# Tuning a nanobody against ribonuclease VapC9

The target was VapC9, a ribonuclease from Euryarchaeota, and the binder was a 113-residue nanobody.

Target sequence: MEHRKMEHFPCHESKIRVHLRMKIILDSNMLMVPGQFNVDIFEELGRLGYTEFIVPKTVLKELNMLKDRYKGKKKASVDVAISLTERCEILDEGKGFADAVILNLASKEVAVATNDKRLIKELKDRGVRVVRLRQKKLLCEE

Starting nanobody: EVQLVESGGGVVQPGGSLRLSCVASRITLSNKSVAWYRQTPGNQRDWLATILRSSFALYADSVKGRFTVSRDNAKNTVYLQMNSLRPEDTALYYCRDQRGGYWGQGTLVTVSS

Predicted structure:
């Protein structure tokens, strides 16, 4: 075997935890994924063992701001993201920017799904499980 | 129009404790995420804590370790246990379904000597 195949990428999936009720916070860039890349993020999160999906109100506010700014295909992607929040627990935490709110809510029991590299680094430094999109195709734990 | 009713407020000294109740009469709370808020005059309502449908609880930093939210589905009630109360906890306290609903009248907590 000369070298690894360049087309496959991983997620190094380990075990599915059948008996845990795993909780995950979704930020706006994760909620935009289905409209941008045609990936069913809830099917993927389910595959990874997450059963409770939490959206902070500040994330929903961000999506509504983008809806007011965007037109055409971009607006359609935001509309999809907003509709997907109907499948989520909405957490009305009052105030703050989304990243700060997410950092305060995240814990060893509450993971985060985000594609923001800076937020990913901060979350991992705190020992928080993080899920991100890889290769525009699937979600992976980092 | 369904709303949740808060009770259990009162006057307490600093360091004291109170337990607030959030009761519904025409809906079942076991299927709902319920949150507690407080408000002082002239300010926006501040989020304090949420109990999810799973009964997992999340807290604002200002109350972590002092406040505990819990659920008793048999009584259709959500509680806020407040310990180590401080004068800055003086406020009108509200509970609310996280998906929406009307604000109730609230229950007043006064922490003073």
């Amino acid at each position: 075997m000369e070298h690894r195949k360049m087309e496959h990428f991983p997620c190094h999936e380990s075990k599915i935890r059948v008996h845990l009720r795993m909780k995950i916070i979704l930020d706006s860039n994760m909620l935009m994924v289905p409209g941008q890349f045609n990936v069913d993020i809830f099917e993927e999160l389910g595959r990874l063992g997450y059963t409770e999906f939490i959206v902070p109100k500040t994330v929903l506010k961000e999506l509504n701001m983008l809806k007011d700014r965007y037109k055409g295909k971009k607006k359609a992607s935001v509309d999809v993201a907003i509709s997907l929040t109907e499948r989520c627990e909405i957490l009305d935490e009052g105030k703050g920017f989304a990243d700060a709110v997410i950092l305060n809510l995240a814990s060893k029991e509450v993971a985060v799904a985000t594609n923001d590299k800076r937020l990913i680094k901060e979350l991992k430094d705190r020992g928080v499980r993080v899920v991100r999109l890889r290769q525009k195709k699937l979600l992976c734990e980092e | 129009e369904v709303q949740l009713v808060e009770s259990g407020g009162g006057v307490v000294q600093p360091g004291g404790s109170l337990r607030l109740s959030c009761v519904a009469s025409r809906i079942t709370l076991s299927n709902k995420s319920v949150a507690w808020y407080r408000q002082t005059p002239g300010n926006q309502r501040d989020w304090l804590a949420t109990i999810l449908r799973s009964s997992f609880a999340l807290y604002a930093d200002s109350v972590k370790g002092r406040f505990t939210v819990s659920r008793d589905n048999a009584k259709n009630t959500v509680y806020l246990q407040m310990n180590s109360l401080r004068p800055e906890d003086t406020a009108l306290y509200y509970c609310r379904d996280q998906r929406g609903g009307y604000w109730g009248q609230g229950t007043l907590v006064t922490v003073s000597s």

Residues are numbered sequentially along each chain, not by an antibody scheme. All structures and binding changes here were computed from models of each variant, not measured.

The site on the target included nonpolar residues in strands (Ile54, Ile90, Leu91, Val110) and in a helix (Leu105). Around them lay acidic residues such as Glu52, Glu86, Glu89, Asp92 and Glu109, and basic ones such as Arg21, Lys23 and Lys57. The nanobody met this surface with its three CDR loops and part of its framework.

Each round edited the parent sequence, meaning the best design up to that point, and was compared with it.

## Round 1: Leu58→Phe

What the Leu58→Phe edit did to predicted binding was improve it. In CDR2, Leu58 had rested only against the target's Leu91. The phenylalanine kept that contact and also reached target Ile54, Leu105 and Val110, while the nanobody's Trp47 lost touch with Leu105. The broad ring probably covered this nonpolar patch more fully than leucine could. The variant became the parent sequence.

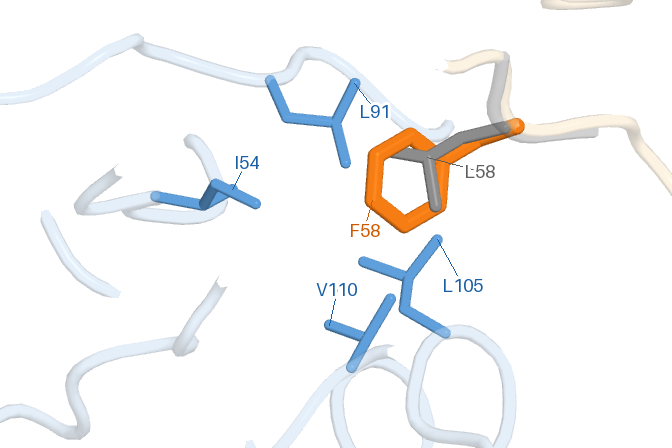
Leu58→Phe, with the old side chain in gray, the new one in orange, and target Ile54, Leu91, Leu105 and Val110 in blue. Only one of the repeated predictions is pictured each time, with dashes for its possible hydrogen bonds; the text follows the consensus of the predictions, so the two can differ.

## Round 2: Phe58→Tyr and Arg99→Val

In silico, Phe58→Tyr with Arg99→Val lowered affinity sharply, and the model could not place the nanobody with confidence. In the parent, Arg99 of CDR3 had formed a salt bridge with target Glu86, hydrogen-bonded to the backbone of Thr85 and Cys88, and lain against Ile90. Valine cannot make those polar bonds, and tyrosine brings a hydroxyl to a nonpolar patch. Either could have been responsible, and neither was kept.

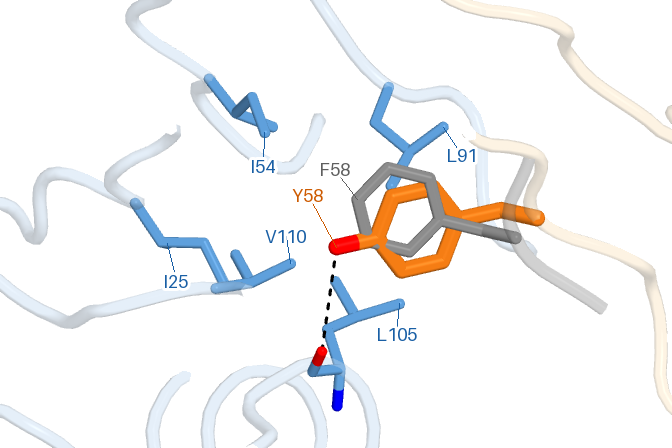
Phe58→Tyr beside target Ile25, Ile54, Leu91, Leu105 and Val110.

## Round 3: Ser33→Trp and Phe56→Tyr

The binder bearing Ser33→Trp and Phe56→Tyr was predicted to engage the target far less tightly than the parent, with no dependable binding pose. Ser33 in CDR1 had hydrogen-bonded to target Glu89, and Phe56 in CDR2 had leaned on target Lys23, Glu109 and Val110. Tryptophan may have been too bulky for the serine's place, though the tyrosine could also have contributed. Both edits were dropped.

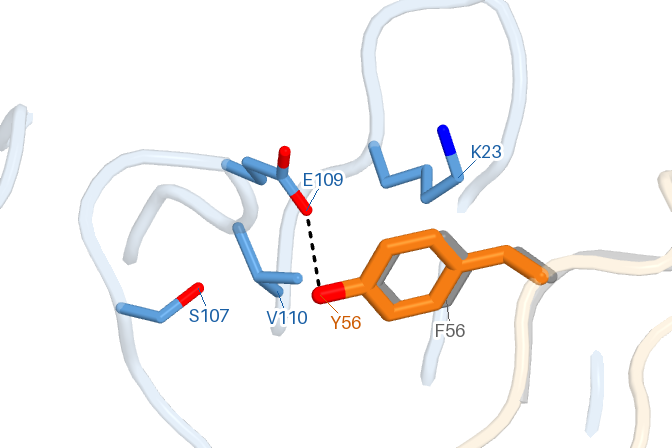
Phe56→Tyr near target Lys23, Ser107, Glu109 and Val110.

## Round 4: Leu52→Tyr and Ser54→Phe

The effect of Leu52→Tyr and Ser54→Phe on modelled binding was a large reduction, and the pose became uncertain. In CDR2, Leu52 had nestled against target Ile54 and Glu89, while Ser54 had hydrogen-bonded to target Glu52. Phenylalanine lacks the hydroxyl for that bond, and two new rings so close together may have crowded the loop. The parent sequence stood.

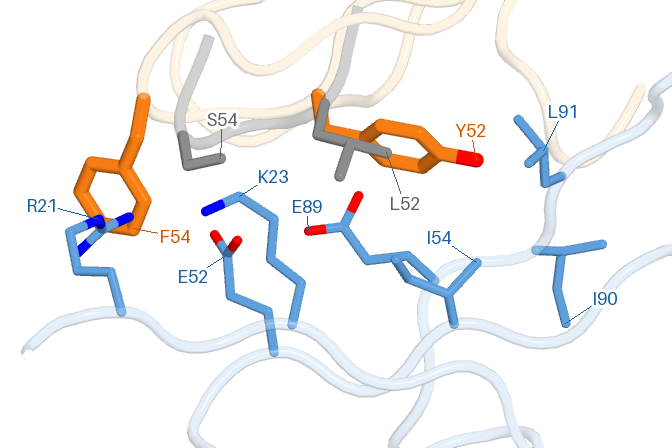
Leu52→Tyr and Ser54→Phe laid onto the parent's pose, among target Arg21, Lys23, Glu52, Ile54, Glu89, Ile90 and Leu91.

## Round 5: Phe58→Ala and Arg99→Ile

In the model, Phe58→Ala with Arg99→Ile cut affinity steeply and left no trustworthy arrangement of the complex. Alanine is too short to span the target's patch around Leu91, and isoleucine has no charge to pair with target Glu86. The variant probably gave up a nonpolar and a polar anchor at once, and it was discarded.

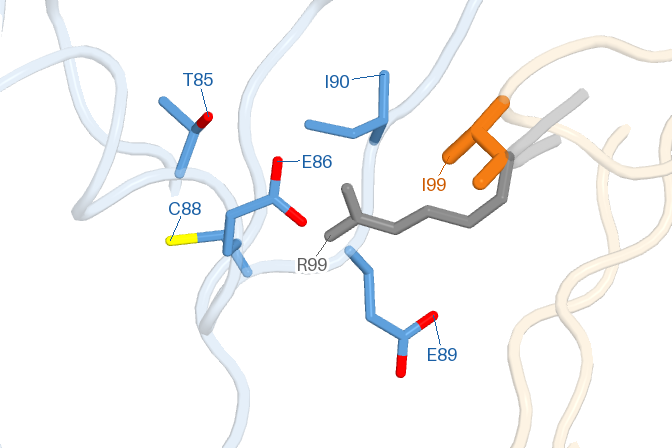
Arg99→Ile laid onto the parent's pose, near target Thr85, Glu86, Cys88, Glu89 and Ile90.

## Round 6: Ser30→Ala and Val34→Met

With Ser30→Ala and Val34→Met, the binder was expected to hold the target more tightly than the parent did. Neither CDR1 position touched the target consistently before or after, so contacts did not explain the gain. Position 34 usually points into a nanobody's core, and an indirect effect on loop shape was possible. Both edits entered the parent sequence.

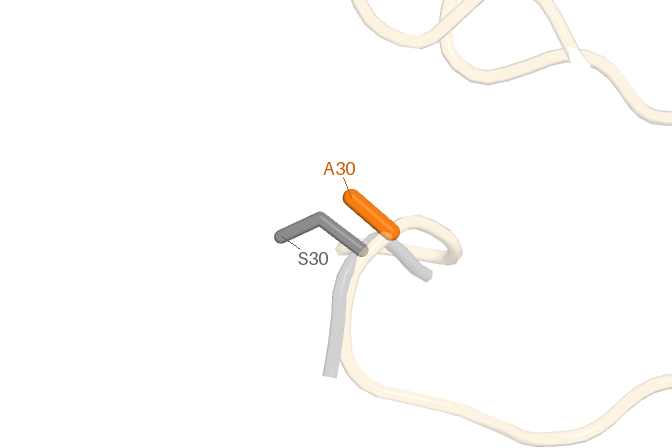
Ser30→Ala, with no target residue close enough to be drawn.

## Round 7: Leu52→Phe and Phe56→His

What Leu52→Phe and Phe56→His did to predicted binding was reduce it. Phe52 kept the leucine's contacts and added target Glu52 and Leu91. His56 stayed against target Lys23 but left Glu109 and Val110, hydrogen-bonding to Arg21 and Glu52 instead.

Other nanobody contacts shifted too: Phe58 gained target Lys23 but lost Leu105, and the bond to the target's Cys88 backbone passed from Arg99 to Arg53. The new contacts apparently did not repay the lost ones, and the edits were not kept.

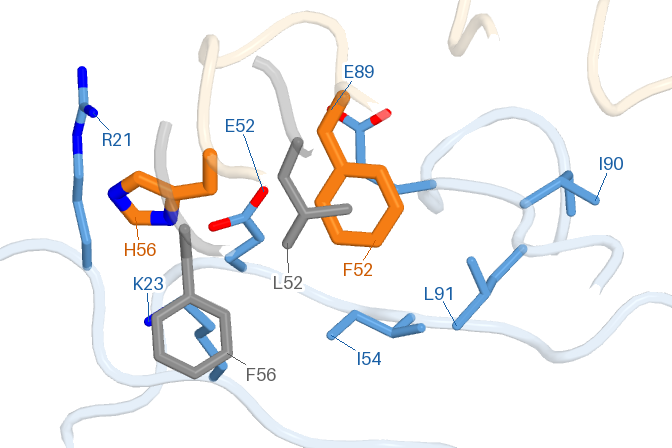
Leu52→Phe and Phe56→His among target Arg21, Lys23, Glu52, Ile54, Glu89, Ile90 and Leu91.

## Round 8: Thr50→Val and Phe58→Trp

In silico, Thr50→Val with Phe58→Trp lowered affinity for the target. Val50 in CDR2 touched target Leu91, as the threonine had. Trp58 kept all the phenylalanine's partners and added a hydrogen bond to the backbone of target Leu105. These contacts did not account for the decline, although the larger ring or the loss of the threonine hydroxyl may have carried a cost. The parent was retained.

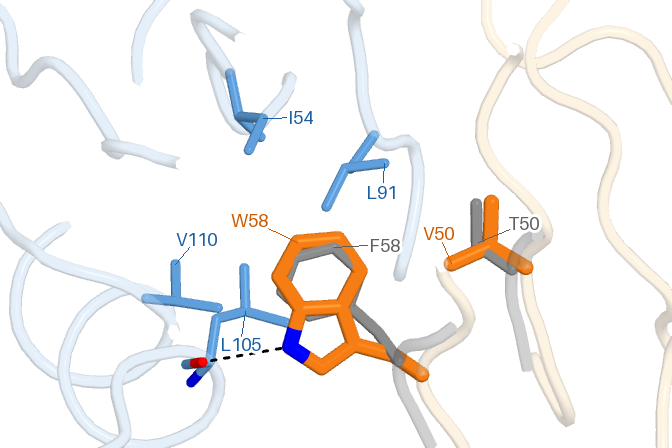
Phe58→Trp and Thr50→Val beside target Ile54, Leu91, Leu105 and Val110.

## Round 9: Asn31→Thr and Gly100→Glu

The binder carrying Asn31→Thr and Gly100→Glu engaged the target more tightly than the parent in the prediction. Neither position 31 in CDR1 nor position 100 in CDR3 made lasting contact with the target in either design. The nanobody's Gln98 even stopped touching target Leu91, so the contacts offered no explanation. Replacing a flexible glycine may have steadied CDR3, but that edit was not tested alone. Both were carried forward.

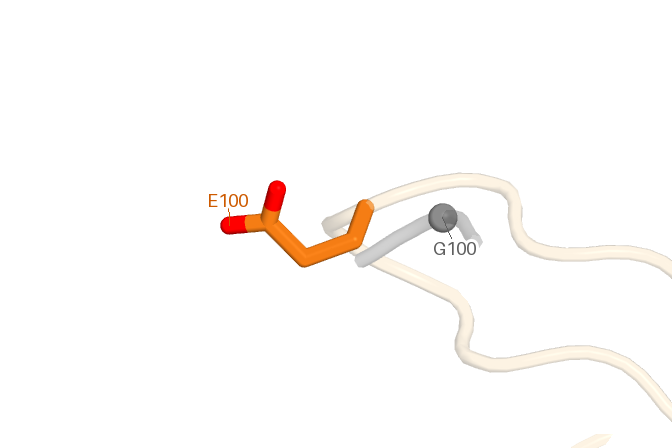
Gly100→Glu, with no target residue near enough to be shown.

## Round 10: Phe58→Leu

The effect of Phe58→Leu on computed binding was a large reduction. The leucine touched target Leu91 and Leu105 but no longer reached Ile54 or Val110. The nanobody's Trp47 regained target Leu105, while Gln98 stopped resting against target Asp92. This single edit mirrored round 1 and supported the idea that the patch needed the ring's wider coverage. Phe58 stayed.

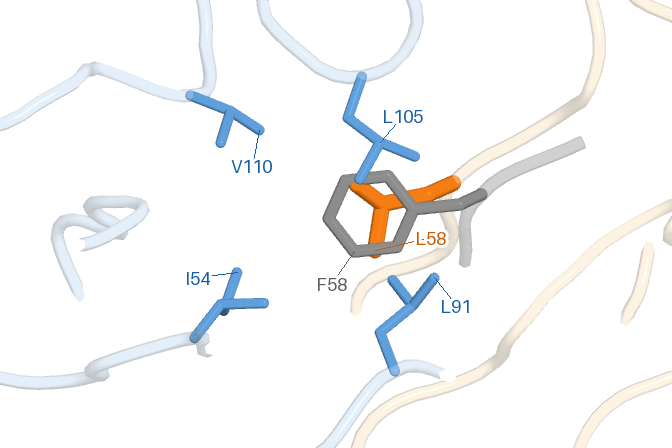
Phe58→Leu beside target Ile54, Leu91, Leu105 and Val110.

## Round 11: Phe56→Gly and Arg96→Gly

In the model, Phe56→Gly with Arg96→Gly lowered affinity greatly. Gly56 only grazed target Lys23, leaving Glu109 and Val110 uncovered. Arg96 in CDR3 had formed a salt bridge with target Asp92 while sitting near the like-charged Lys57, and glycine there made no lasting contact. Any relief from that repulsion seemed to be outweighed by lost contacts or looser loops. Neither edit was adopted.

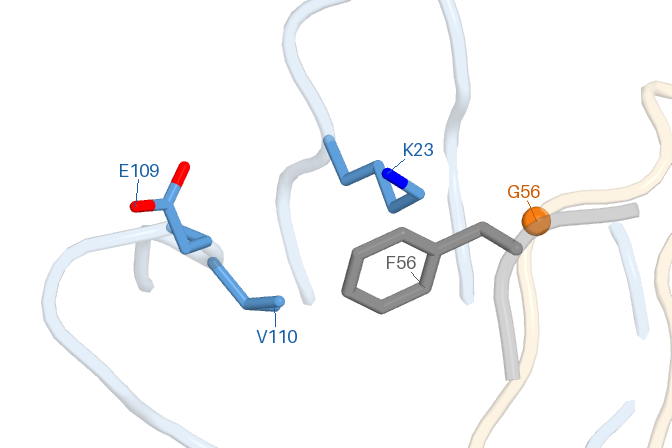
Phe56→Gly near target Lys23, Glu109 and Val110.

## Round 12: Phe56→Tyr and Arg99→Leu

Bearing Phe56→Tyr and Arg99→Leu, the binder was predicted to grip the target far less tightly than the parent. Tyr56 preserved the phenylalanine's contacts, whereas Leu99 lost all of the arginine's. The nanobody's Tyr37 and Trp47 gained contacts with target Asp92, but Arg53 lost its backbone hydrogen bond with target Glu89, and Gln98 lost its bond to the Asp92 backbone. The missing arginine was the likelier cause, though this was not isolated. The pair was set aside.

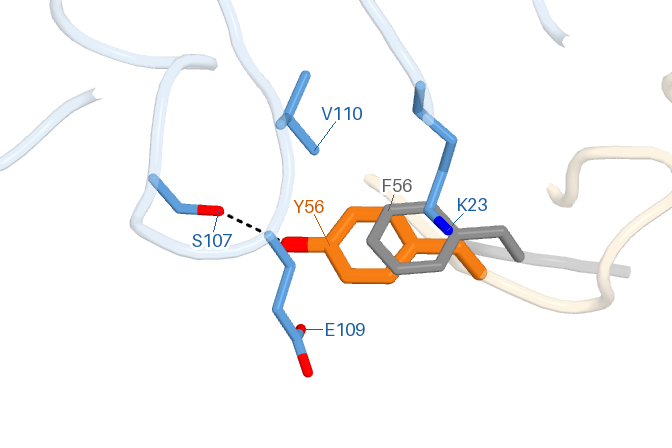
Phe56→Tyr alongside target Lys23, Ser107, Glu109 and Val110.

## Round 13: Phe56→Thr and Gln98→Tyr

What Phe56→Thr and Gln98→Tyr did to modelled binding was reduce it heavily. The short Thr56 retained only target Lys23. In CDR3, Tyr98 spread over target Lys57, Ile90 and Asp92 but gave up the glutamine's hydrogen bond to the Asp92 backbone.

The nanobody's Tyr37 and Trp47 rearranged their contacts around target Asp92, and Arg99 lost its bonds to target Thr85 and Glu86. The bulky tyrosine may have displaced its neighbor, adding to the losses at position 56. The parent remained.

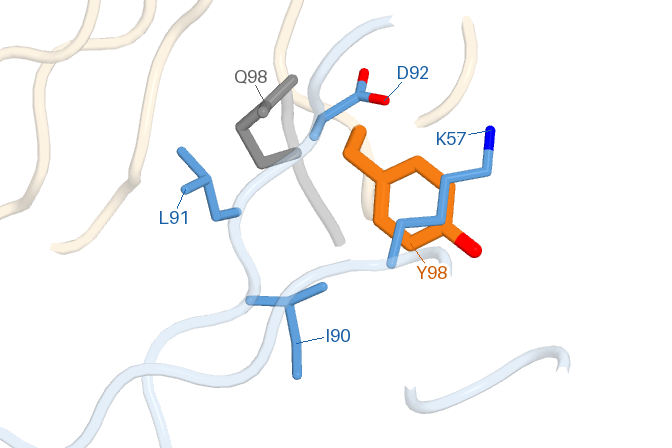
Gln98→Tyr among target Lys57, Ile90, Leu91 and Asp92.

## Round 14: Ser33→Pro and Gln98→Glu

In silico, Ser33→Pro with Gln98→Glu weakened affinity severely, and no reliable pose emerged. Proline cannot donate the serine's hydrogen bond to target Glu89, and it restricts the backbone. Glutamate replaces the glutamine's donor group with a negative charge, where the parent had touched the acidic target Asp92. Either change could have upset binding, and both were dropped.

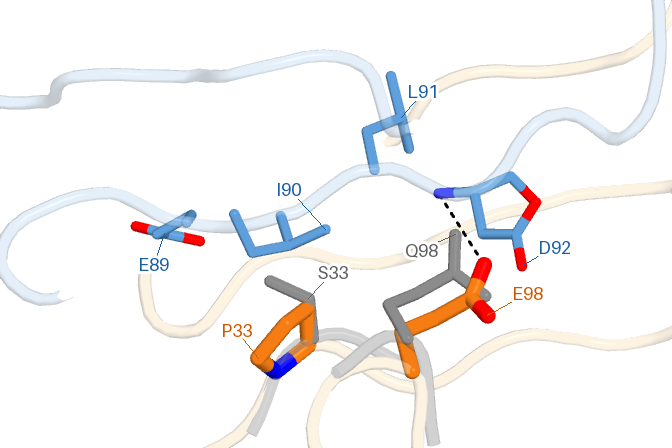
Gln98→Glu and Ser33→Pro near target Glu89, Ile90, Leu91 and Asp92.

## Round 15: Leu52→Arg

The binder with Leu52→Arg was computed to engage the target far less tightly than the parent, and its placement became doubtful. A positive charge might seem suited to target Glu52 and Glu89 nearby, but the leucine had also lain against the nonpolar target Ile54. The long, charged arginine probably fitted that space poorly. Leu52 was kept.

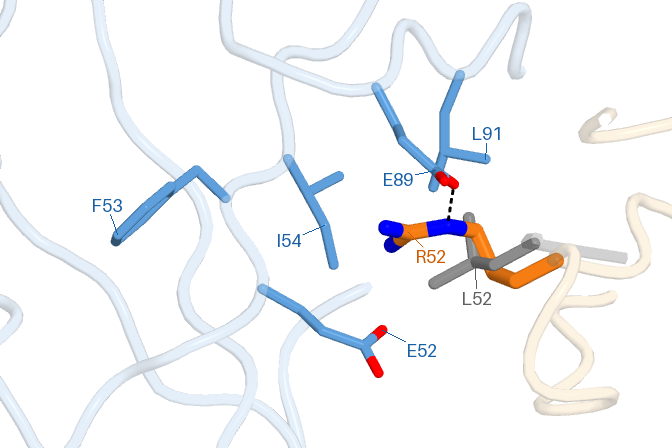
Leu52→Arg among target Glu52, Phe53, Ile54, Glu89 and Leu91.

## Round 16: Thr50→Ser and Leu52→Phe

The predicted effect of Thr50→Ser and Leu52→Phe was a large loss of binding. Lacking threonine's methyl group, Ser50 hardly reached target Leu91, while Phe52 touched the same target residues as the leucine. The nanobody's Gln98 gained contacts with target Ile90 and Leu91, but Phe56 lost target Glu109 and Arg99 lost its bond to the Cys88 backbone. Thinner packing at 50, extra bulk at 52, or both may have shifted the fit. Neither edit was kept.

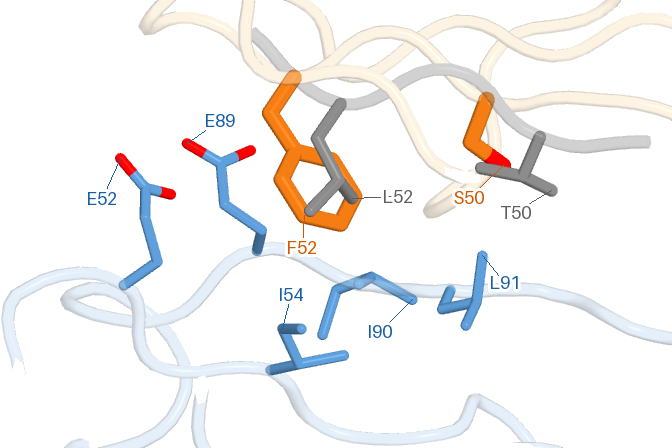
Leu52→Phe and Thr50→Ser beside target Glu52, Ile54, Glu89, Ile90 and Leu91.

## Round 17: Phe58→Met and Arg96→Tyr

In the model, Phe58→Met with Arg96→Tyr lowered affinity substantially. Met58 covered target Leu91, Leu105 and Val110 but missed Ile54. Tyr96 only brushed target Asp92, with no charge for a salt bridge. The nanobody's Tyr37 and Ser54 gained contacts, while Arg53, Gln98 and Arg99 lost hydrogen bonds to target Glu89, Asp92 and Thr85, respectively. Both edits plausibly contributed, and the parent sequence stood.

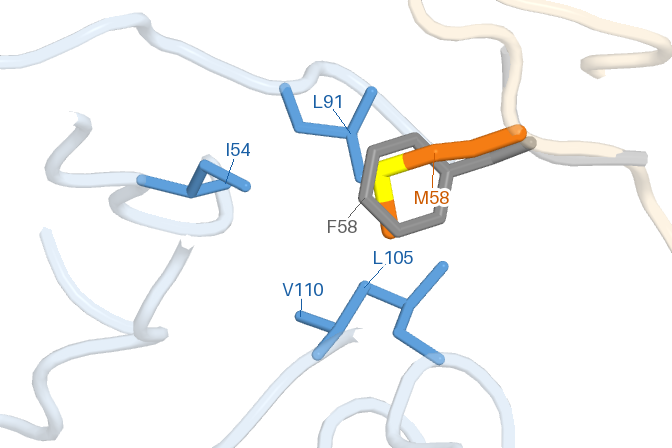
Phe58→Met beside target Ile54, Leu91, Leu105 and Val110.

## Round 18: Ser33→Ala and Phe58→Leu

The binder bearing Ser33→Ala and Phe58→Leu was expected to engage the target far less tightly than the parent. Ala33 lost the hydrogen bond to target Glu89 and only skimmed that residue and Ile90. Leu58 again fell short of target Ile54 and Val110. Since the leucine alone had caused a large predicted loss in round 10, the alanine's share was unclear. The edits were discarded.

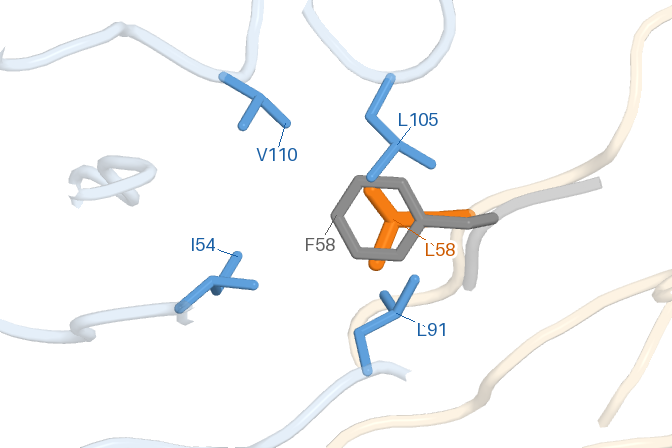
Phe58→Leu next to target Ile54, Leu91, Leu105 and Val110.

## The final design

The best design was the one from round 9, combining Ser30→Ala, Asn31→Thr, Val34→Met, Leu58→Phe and Gly100→Glu. It was predicted to bind far better than the starting nanobody, and its interface was modelled with confidence.

Final nanobody: EVQLVESGGGVVQPGGSLRLSCVASRITLATKSMAWYRQTPGNQRDWLATILRSSFAFYADSVKGRFTVSRDNAKNTVYLQMNSLRPEDTALYYCRDQREGYWGQGTLVTVSS

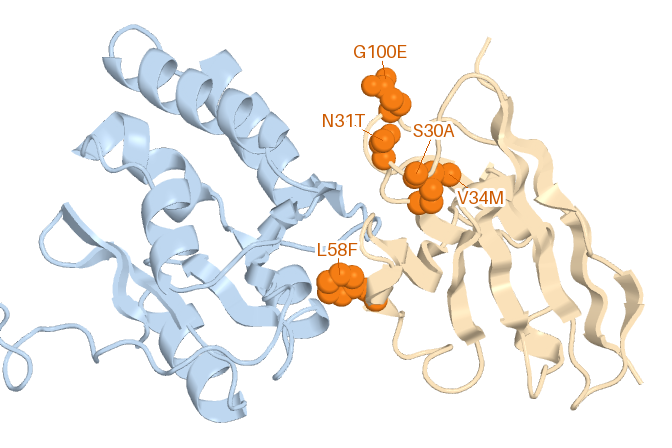
The final complex, with the target in pale blue, the nanobody in pale orange, and side chains that differ from the start as orange spheres.

## What VapC9 wants from a binder

The predictions most clearly favored phenylalanine at nanobody position 58, spanning target Ile54, Leu91, Leu105 and Val110. Around it, the favored design kept Thr50 against target Leu91, a moderately sized nonpolar Leu52 against target Ile54, and the ring of Phe56 across target Lys23, Glu109 and Val110.

On the polar side, the predictions favored positive charges facing the target's acidic residues, with nanobody Arg53 at Glu89, Arg96 at Asp92 and Arg99 at Glu86. Neutral hydrogen-bonding groups completed the interface: Ser33 bonded to target Glu89, Ser54 to target Glu52, and Tyr37 and Gln98 to the target's Asp92 backbone. Edits outside the contact surface, at 30, 31, 34 and 100, were also favored in pairs, for reasons the contacts did not reveal.

The predictions argued directly against leucine at 58 and arginine at 52. Evidence from paired edits was less certain, but it disfavored other replacements at 58, rings at 52, smaller side chains at 56, changes to Ser33, Thr50, Ser54 or Gln98, and removal of Arg96 or Arg99. Added contacts were not enough to raise predicted affinity when the existing ones were disturbed.